Designing a minibinder against the ADP-ribose pyrophosphatase YjhB

The target is YjhB, a NUDIX-family ADP-ribose pyrophosphatase from Actinomycetes.

Target sequence: MIRAGVVLLSEHGIAAIERVRDGRTYHVLPGGQVEDGESPAEAARREVHEELGLLVKIRAAVAVVHFGDSTQHYFVADMIGGEFGTGDGPELDSPVDSERGSYRAVWLPVTDLAACDLRPRPIATALQTAPDPWWLLEGWMETPVVLEESG

Starting binder: ESLVERLGRLSIKQAGVRAFFKLARAKKERPDEDKEKIIEEVVDEVAEDEELKEFLREFLRAVVEKGFSDLEEMPEEFSKLLKELIERYASQ

Predicted starting complex, target first:
Amino acid sequence: MIRAGVVLLSEHGIAAIERVRDGRTYHVLPGGQVEDGESPAEAARREVHEELGLLVKIRAAVAVVHFGDSTQHYFVADMIGGEFGTGDGPELDSPVDSERGSYRAVWLPVTDLAACDLRPRPIATALQTAPDPWWLLEGWMETPVVLEESG
Amino acid sequence: ESLVERLGRLSIKQAGVRAFFKLARAKKERPDEDKEKIIEEVVDEVAEDEELKEFLREFLRAVVEKGFSDLEEMPEEFSKLLKELIERYASQ
């Protein structure tokens, strides 16, 4: 399984999708499955538009996260248009008690990533503990990291 | 209107961090090449605004003068230098 997502850092923090499911709240980086005929970078750009309503230019790959048989490719991007929160991906106003739960685009302050249970956790931990997440991400653009997500 | 008022502190910081890593990569790949030539290449890659280019030249020259370590390190010294330079341009 190949998935792709984006680490999008701004003055408001990290862009994420809030999920509320069975009374539990957690967050995920925007992203999704890489479809046939698209690269991971193309999938990341598409998913950001679908989930966040943003148009982005992919800058570079920064991380590969392994979770079981799943491989997740993460990219840093620059915002070039759109309006945050206007996405039309998975049902944003689905019934909360449905099998899919609810989805909401949010900015998470970097100091809150662990408290918000942001996934993947290795990326969230790295961003939150770095002295400067901007320097961290630029360093990862030069030397992408391979991380393991454990259950 | 100052550079900082036109572009914002975050935008300038981002450009500075990008320039630092491009400089470090270029020096690793071409250790004997003239440092001013490398600086101009990096500045032209990172910025189009002429005042931002001048800011980046000043920053990268300071980086070269102090020396820098491996690309994998995130030197607090250079982060502090970048922040101080941004504040100097803001106070003009």

All structures here are models, and each verdict on whether a change strengthens, weakens or maintains binding comes from computation rather than measurement.

1. The first candidate changes the binder's F to R at position 21 and M to R at position 74. F21, in helix 2, rests against the target's W135, E138 and G139, while M74, in helix 5, has no lasting contact with the target. Predicted affinity falls sharply, and the complex cannot be modelled reliably. Replacing an aromatic ring with a charged chain probably costs packing beside the tryptophan, though the change at 74 may contribute. The starting design remains the reference, the best design so far and the base for the next candidate.

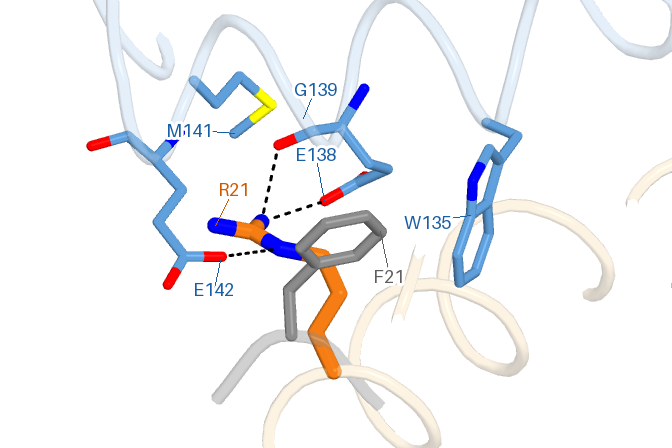
F to R at position 21 beside the target's W135, E138 and G139, with the old side chain gray, the new one orange and target residues blue. The close-ups each come from a single predicted structure, whose polar contacts are dashed; the text goes by what most predictions agree on, which may be fewer bonds.

2. This candidate changes R to E at position 18, in helix 2. R18 forms salt bridges with the target's D78 and E138 and lies against the like-charged R59. Computed binding goes down steeply, with no dependable placement of the binder. Reversing the charge presumably turns attraction to those acidic residues into repulsion, which the nearby R59 does not offset.

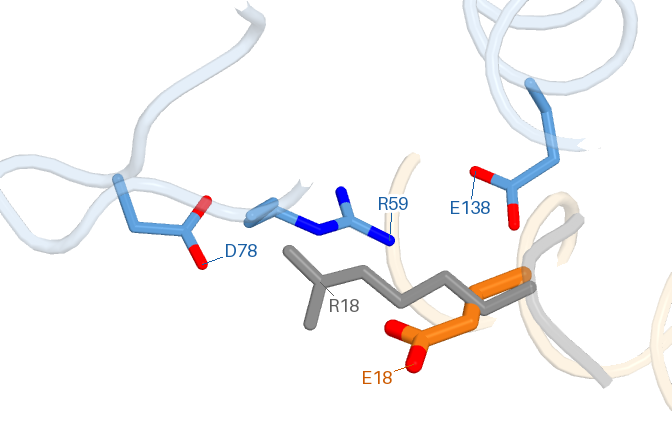
R to E at position 18, with the target's R59, D78 and E138.

3. The change is P to R at position 75, in helix 5, where the proline only grazes the target's W135. The candidate outperforms the reference in silico and replaces it. R75 brushes W135 and G139, too lightly to explain the gain. Removing a proline may steady the helix, and a positive charge may suit this largely acidic surface.

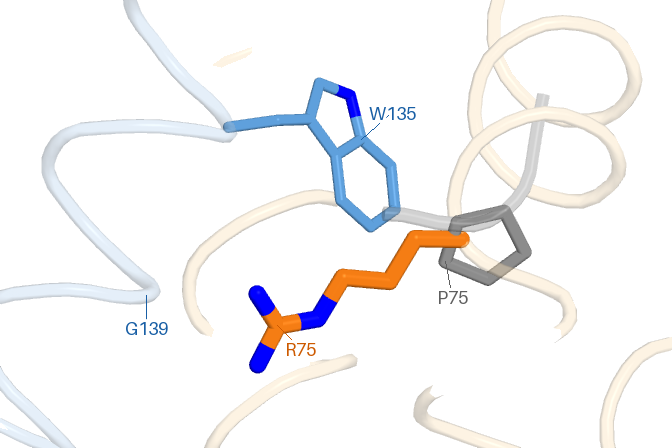
P to R at position 75, near the target's W135 and G139.

4. Next comes Q to M at position 14, where the glutamine in helix 2 leans on the target's W134. The change is expected to hurt and is not kept. M14 also lies against W134, and the binder shifts on the target. Methionine usually suits an aromatic neighbor, but here it finds no new partner, and the contacts leave the loss unexplained.

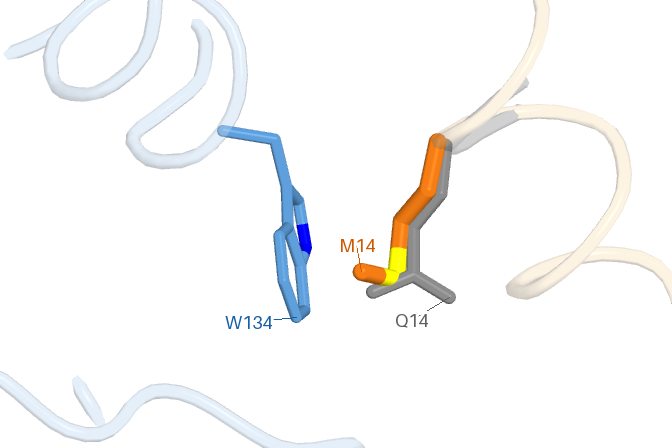
Q to M at position 14, against the target's W134.

5. This candidate pairs R to T at position 18 with F to L at position 20. R18 is still paired with the target's D78 and E138 and close to R59, and F20 sits against W135. Predicted affinity rises, and both changes enter the reference. T18 hydrogen-bonds to W134 and E138, while L20 keeps the contact with W135. The binder settles differently: its Q14 gains a backbone hydrogen bond to W134, its L71 meets W135, and its E72 hydrogen-bonds to W135. In exchange, the binder's K13 leaves W134, V17 leaves E138 and S79 loses its hydrogen bond to W135. Smaller side chains may allow a better seat on the tryptophans, and threonine avoids the like charge with R59, but neither change can be credited alone.

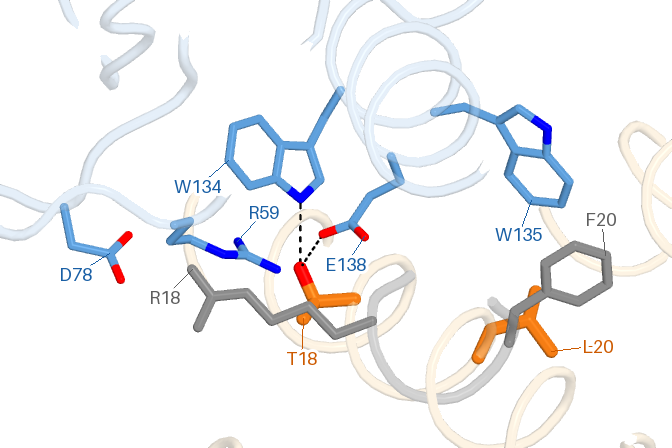
R to T at position 18 and F to L at position 20, with the target's R59, D78, W134, W135 and E138.

6. The changes are S to D at position 11, Q to R at position 14, T to E at position 18 and L to P at position 71. The binder's S11 has no steady partner, Q14 engages the target's W134, T18 hydrogen-bonds to W134 and E138, and L71 rests on W135. The candidate scores below the reference. D11 remains unengaged. R14 stays on W134 and pairs with D78, but loses the backbone hydrogen bond and approaches R59. E18 pairs with R59 but sits against the like-charged E138, and P71 hardly reaches W135. Despite some added packing elsewhere, each new salt bridge seems to bring a repulsion with it, and the proline may also disturb helix 5.

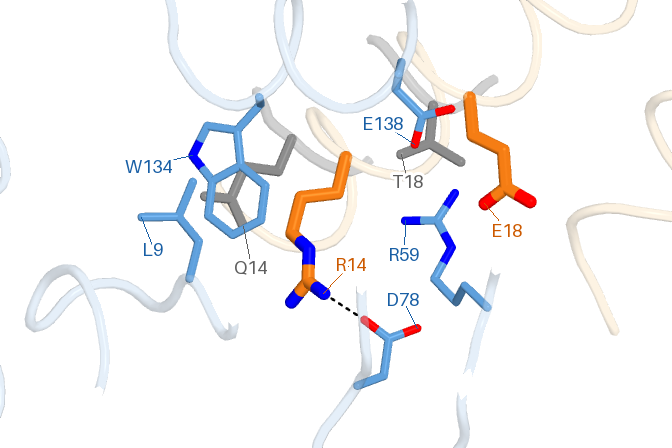
T to E at position 18 and Q to R at position 14, among the target's R59, D78, W134 and E138.

7. Here the changes are K to R at position 13 and F to L at position 21. K13 makes a salt bridge with the target's D132, and F21 covers W135, E138 and G139. The candidate underperforms by a wide margin in silico and yields no trustworthy complex. Since arginine preserves the charge, the lost ring is the likelier cause, although the two are not separated. Being hydrophobic may not be enough at position 21.

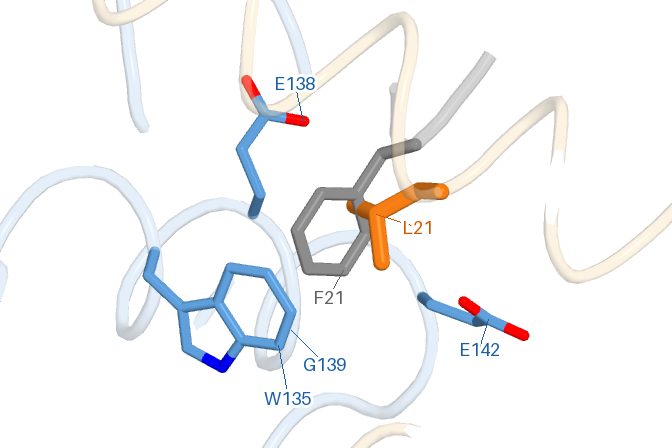
F to L at position 21, beside the target's W135, E138 and G139.

8. This candidate changes L to P at position 10, K to Q at position 13, Q to A at position 14 and E to V at position 72. L10 touches the target's E11, K13 pairs with D132, Q14 holds W134, and E72 hydrogen-bonds to W135. Computed binding drops heavily, leaving the binder's position uncertain. Any of the changes could be responsible: proline tends to break a helix, glutamine lacks the charge, alanine offers little surface, and a valine side chain cannot hydrogen-bond.

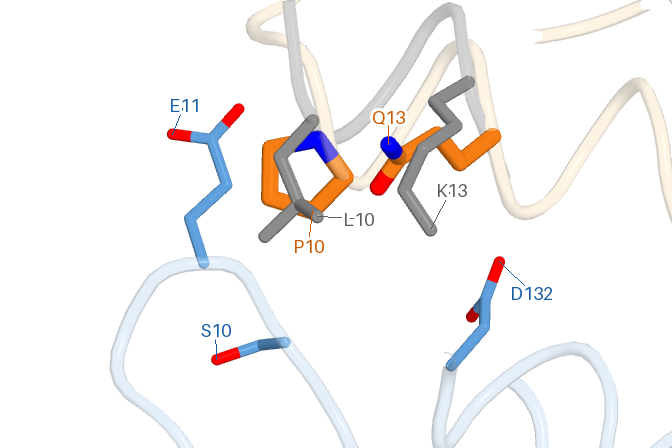
L to P at position 10 and K to Q at position 13, laid onto the reference's pose near the target's S10, E11 and D132.

9. The changes are E to R at position 1 and Q to M at position 14. E1, at the binder's tip, has no regular contact, while Q14 lies against the target's W134 and makes a backbone hydrogen bond to it. The candidate scores above the reference and takes its place. M14 retains both interactions and also reaches the target's L9, while R1 stays free. The same methionine lowers predicted affinity in candidate 4, so the pose adopted in candidate 5 may be what brings L9 within reach. A contribution from the charge at position 1 cannot be excluded.

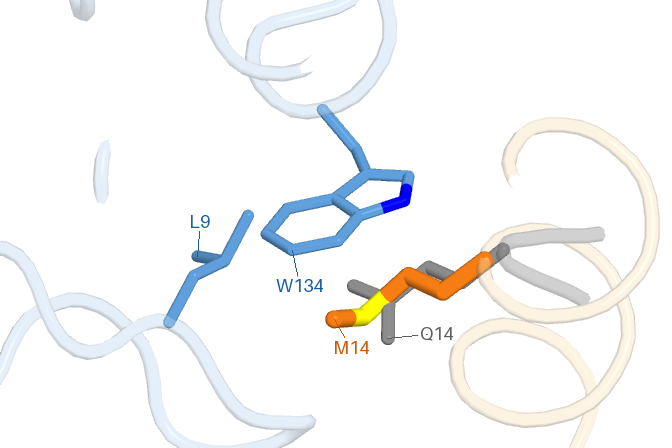
Q to M at position 14, with the target's L9 and W134.

10. This candidate combines M to W at position 14 with T to K at position 18. M14 contacts the target's L9 and W134, and T18 hydrogen-bonds to W134 and E138. Predicted affinity falls a long way. W14 spreads over the target's R59, V76, W134, L137 and M141, and K18 forms a salt bridge with E138, but the hydrogen bonds at both positions disappear. The binder moves, gaining contacts through its K13 and S79 while losing L10 on E11, the K13 salt bridge to D132 and L71 on W135. The bulkier pair probably pushes it out of its seat, at a cost the added contacts do not repay.

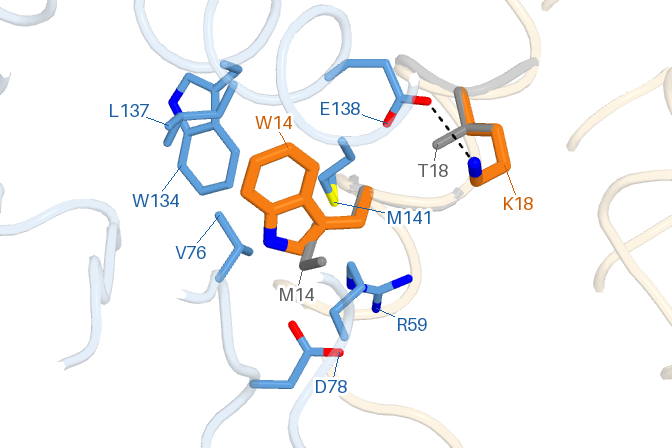
M to W at position 14 and T to K at position 18, with the old binder laid onto the new pose near the target's R59, V76, W134, L137, E138 and M141.

11. The changes are V to L at position 17 and F to N at position 21. V17, in helix 2, touches the target's W134 and W135, and F21 lies over W135, E138 and G139. The pair is expected to hurt badly, and no credible complex emerges. A small polar asparagine is a poor substitute for the ring, which fits the other losses involving position 21, though leucine may also fit badly at 17.

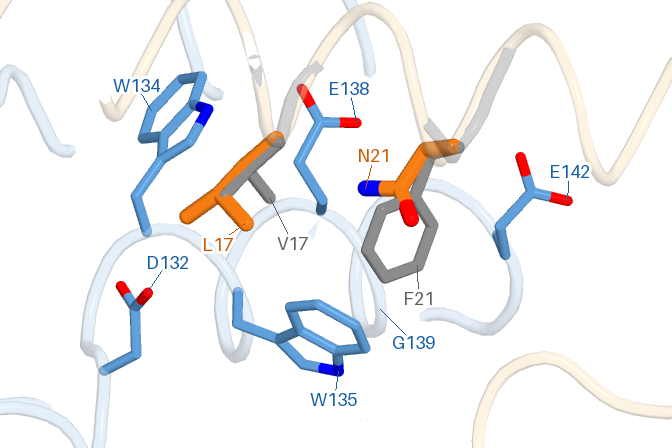
F to N at position 21 and V to L at position 17, laid onto the reference's pose beside the target's W134, W135, E138 and G139.

12. This candidate changes L to M at position 10, V to I at position 17, D to G at position 32 and K to E at position 83. L10 meets the target's E11 and V17 its two tryptophans, whereas D32 in a loop and K83 in helix 5 have no steady target partners. Computed binding goes up, and all four changes join the reference. M10 keeps E11, G32 and E83 remain unengaged, and I17 adds E138 to W134 and W135. Isoleucine keeps valine's branched shape with a little more reach, making it a plausible but unproven source of the gain.

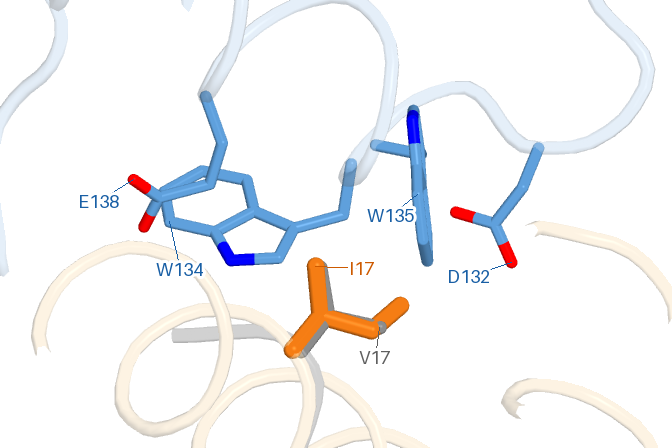
V to I at position 17, with the target's W134, W135 and E138.

13. The changes are M to S at position 10, M to E at position 14, T to E at position 18 and R to P at position 75. M10 touches the target's E11, and M14 its L9 and W134. By now T18 hydrogen-bonds to R59 as well as W134 and E138, and R75 rests on P131 and W135. The candidate scores far below the reference and has no reliable binding mode. Likely causes include a charge at the nonpolar L9 contact, an acid beside E138 again, and the reversal of candidate 3.

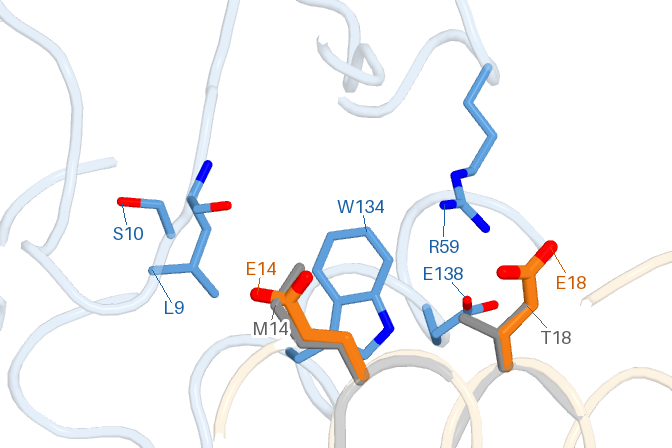
M to E at position 14 and T to E at position 18, laid onto the reference's pose near the target's L9, R59, W134 and E138.

14. Here the changes are R to L at position 25 and L to M at position 71. R25, in helix 2, only skims the target's E142, and L71 sits on W135. The candidate underperforms severely in silico. L25 has no steady contact, and although M71 stays on W135, the neighboring E72 loses its hydrogen bond to that residue. That bond and the positive charge near E142 may both matter, but such small differences do not fully account for so large a drop.

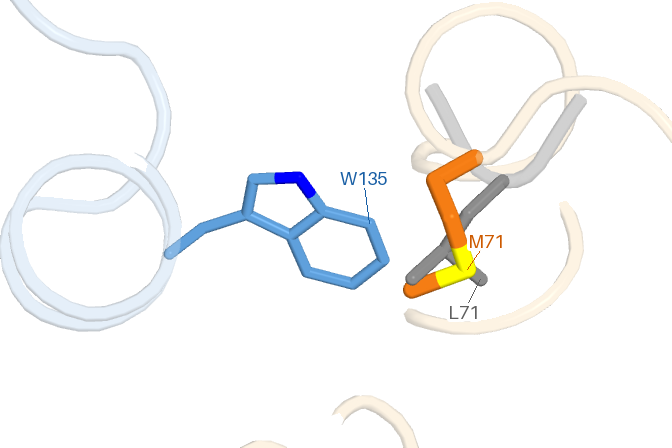
L to M at position 71, against the target's W135.

15. This candidate changes R to G at position 9 and I to H at position 17. The binder's R9, in helix 2, has no lasting target contact, while I17 fits against the target's W134, W135 and E138. Predicted affinity plunges, and the model cannot place the binder with confidence. A polar ring probably suits the space beside the tryptophans poorly, and glycine may loosen the helix.

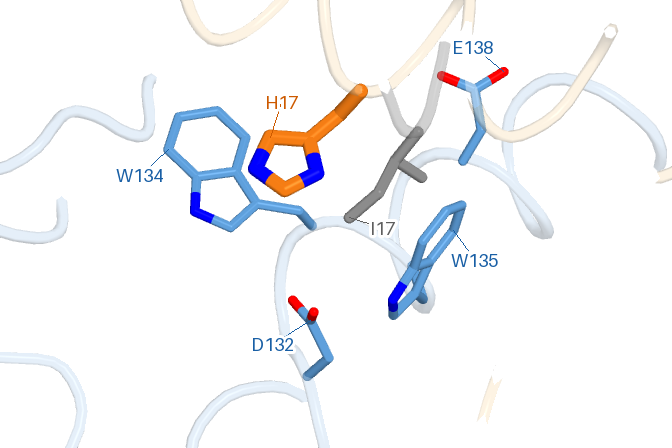
I to H at position 17, with the target's W134, W135 and E138.

The best design overall is candidate 12, which carries the changes from candidates 3, 5 and 9 along with its own. It scores far above the starting design, and its interface is modelled with confidence.

Final binder: RSLVERLGRMSIKMAGITALFKLARAKKERPGEDKEKIIEEVVDEVAEDEELKEFLREFLRAVVEKGFSDLEEMREEFSKLLEELIERYASQ

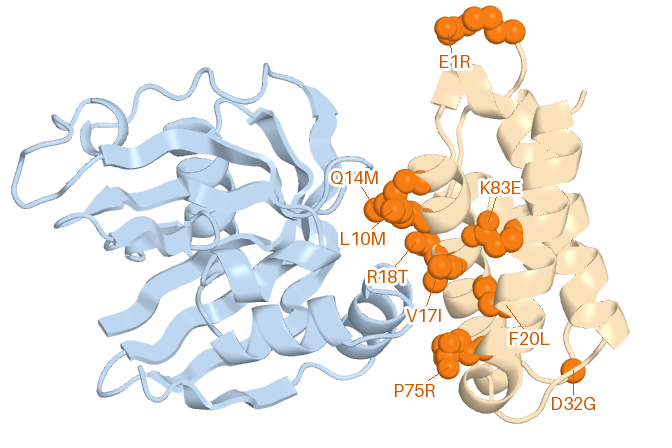
The whole final complex, with the target pale blue, the binder pale orange and the side chains that differ from the start as orange spheres.

The predictions favor a binder that surrounds the target's W134 and W135 with well-fitted, mostly nonpolar side chains. On binder helix 2, that means methionine at 14 where it can reach the target's L9, isoleucine at 17, leucine at 20 and phenylalanine at 21. They also favor a small, neutral hydrogen-bonding residue at 18, among the target's R59, W134 and E138, with lysine at 13 for D132 and methionine at 10 against E11. On helix 5, the binder's L71, E72 and R75 complete the hold on W135 through packing and a hydrogen bond. Since most changes come in groups, many of these preferences are inferences.

The predictions argue against giving up the ring at 21, placing an acid at 18, putting charged or very bulky residues at 14, and introducing proline or glycine into the contacting helices. The binder's R25 is best retained until it is varied alone. They give little reason to trade the fit around the two tryptophans for additional salt bridges.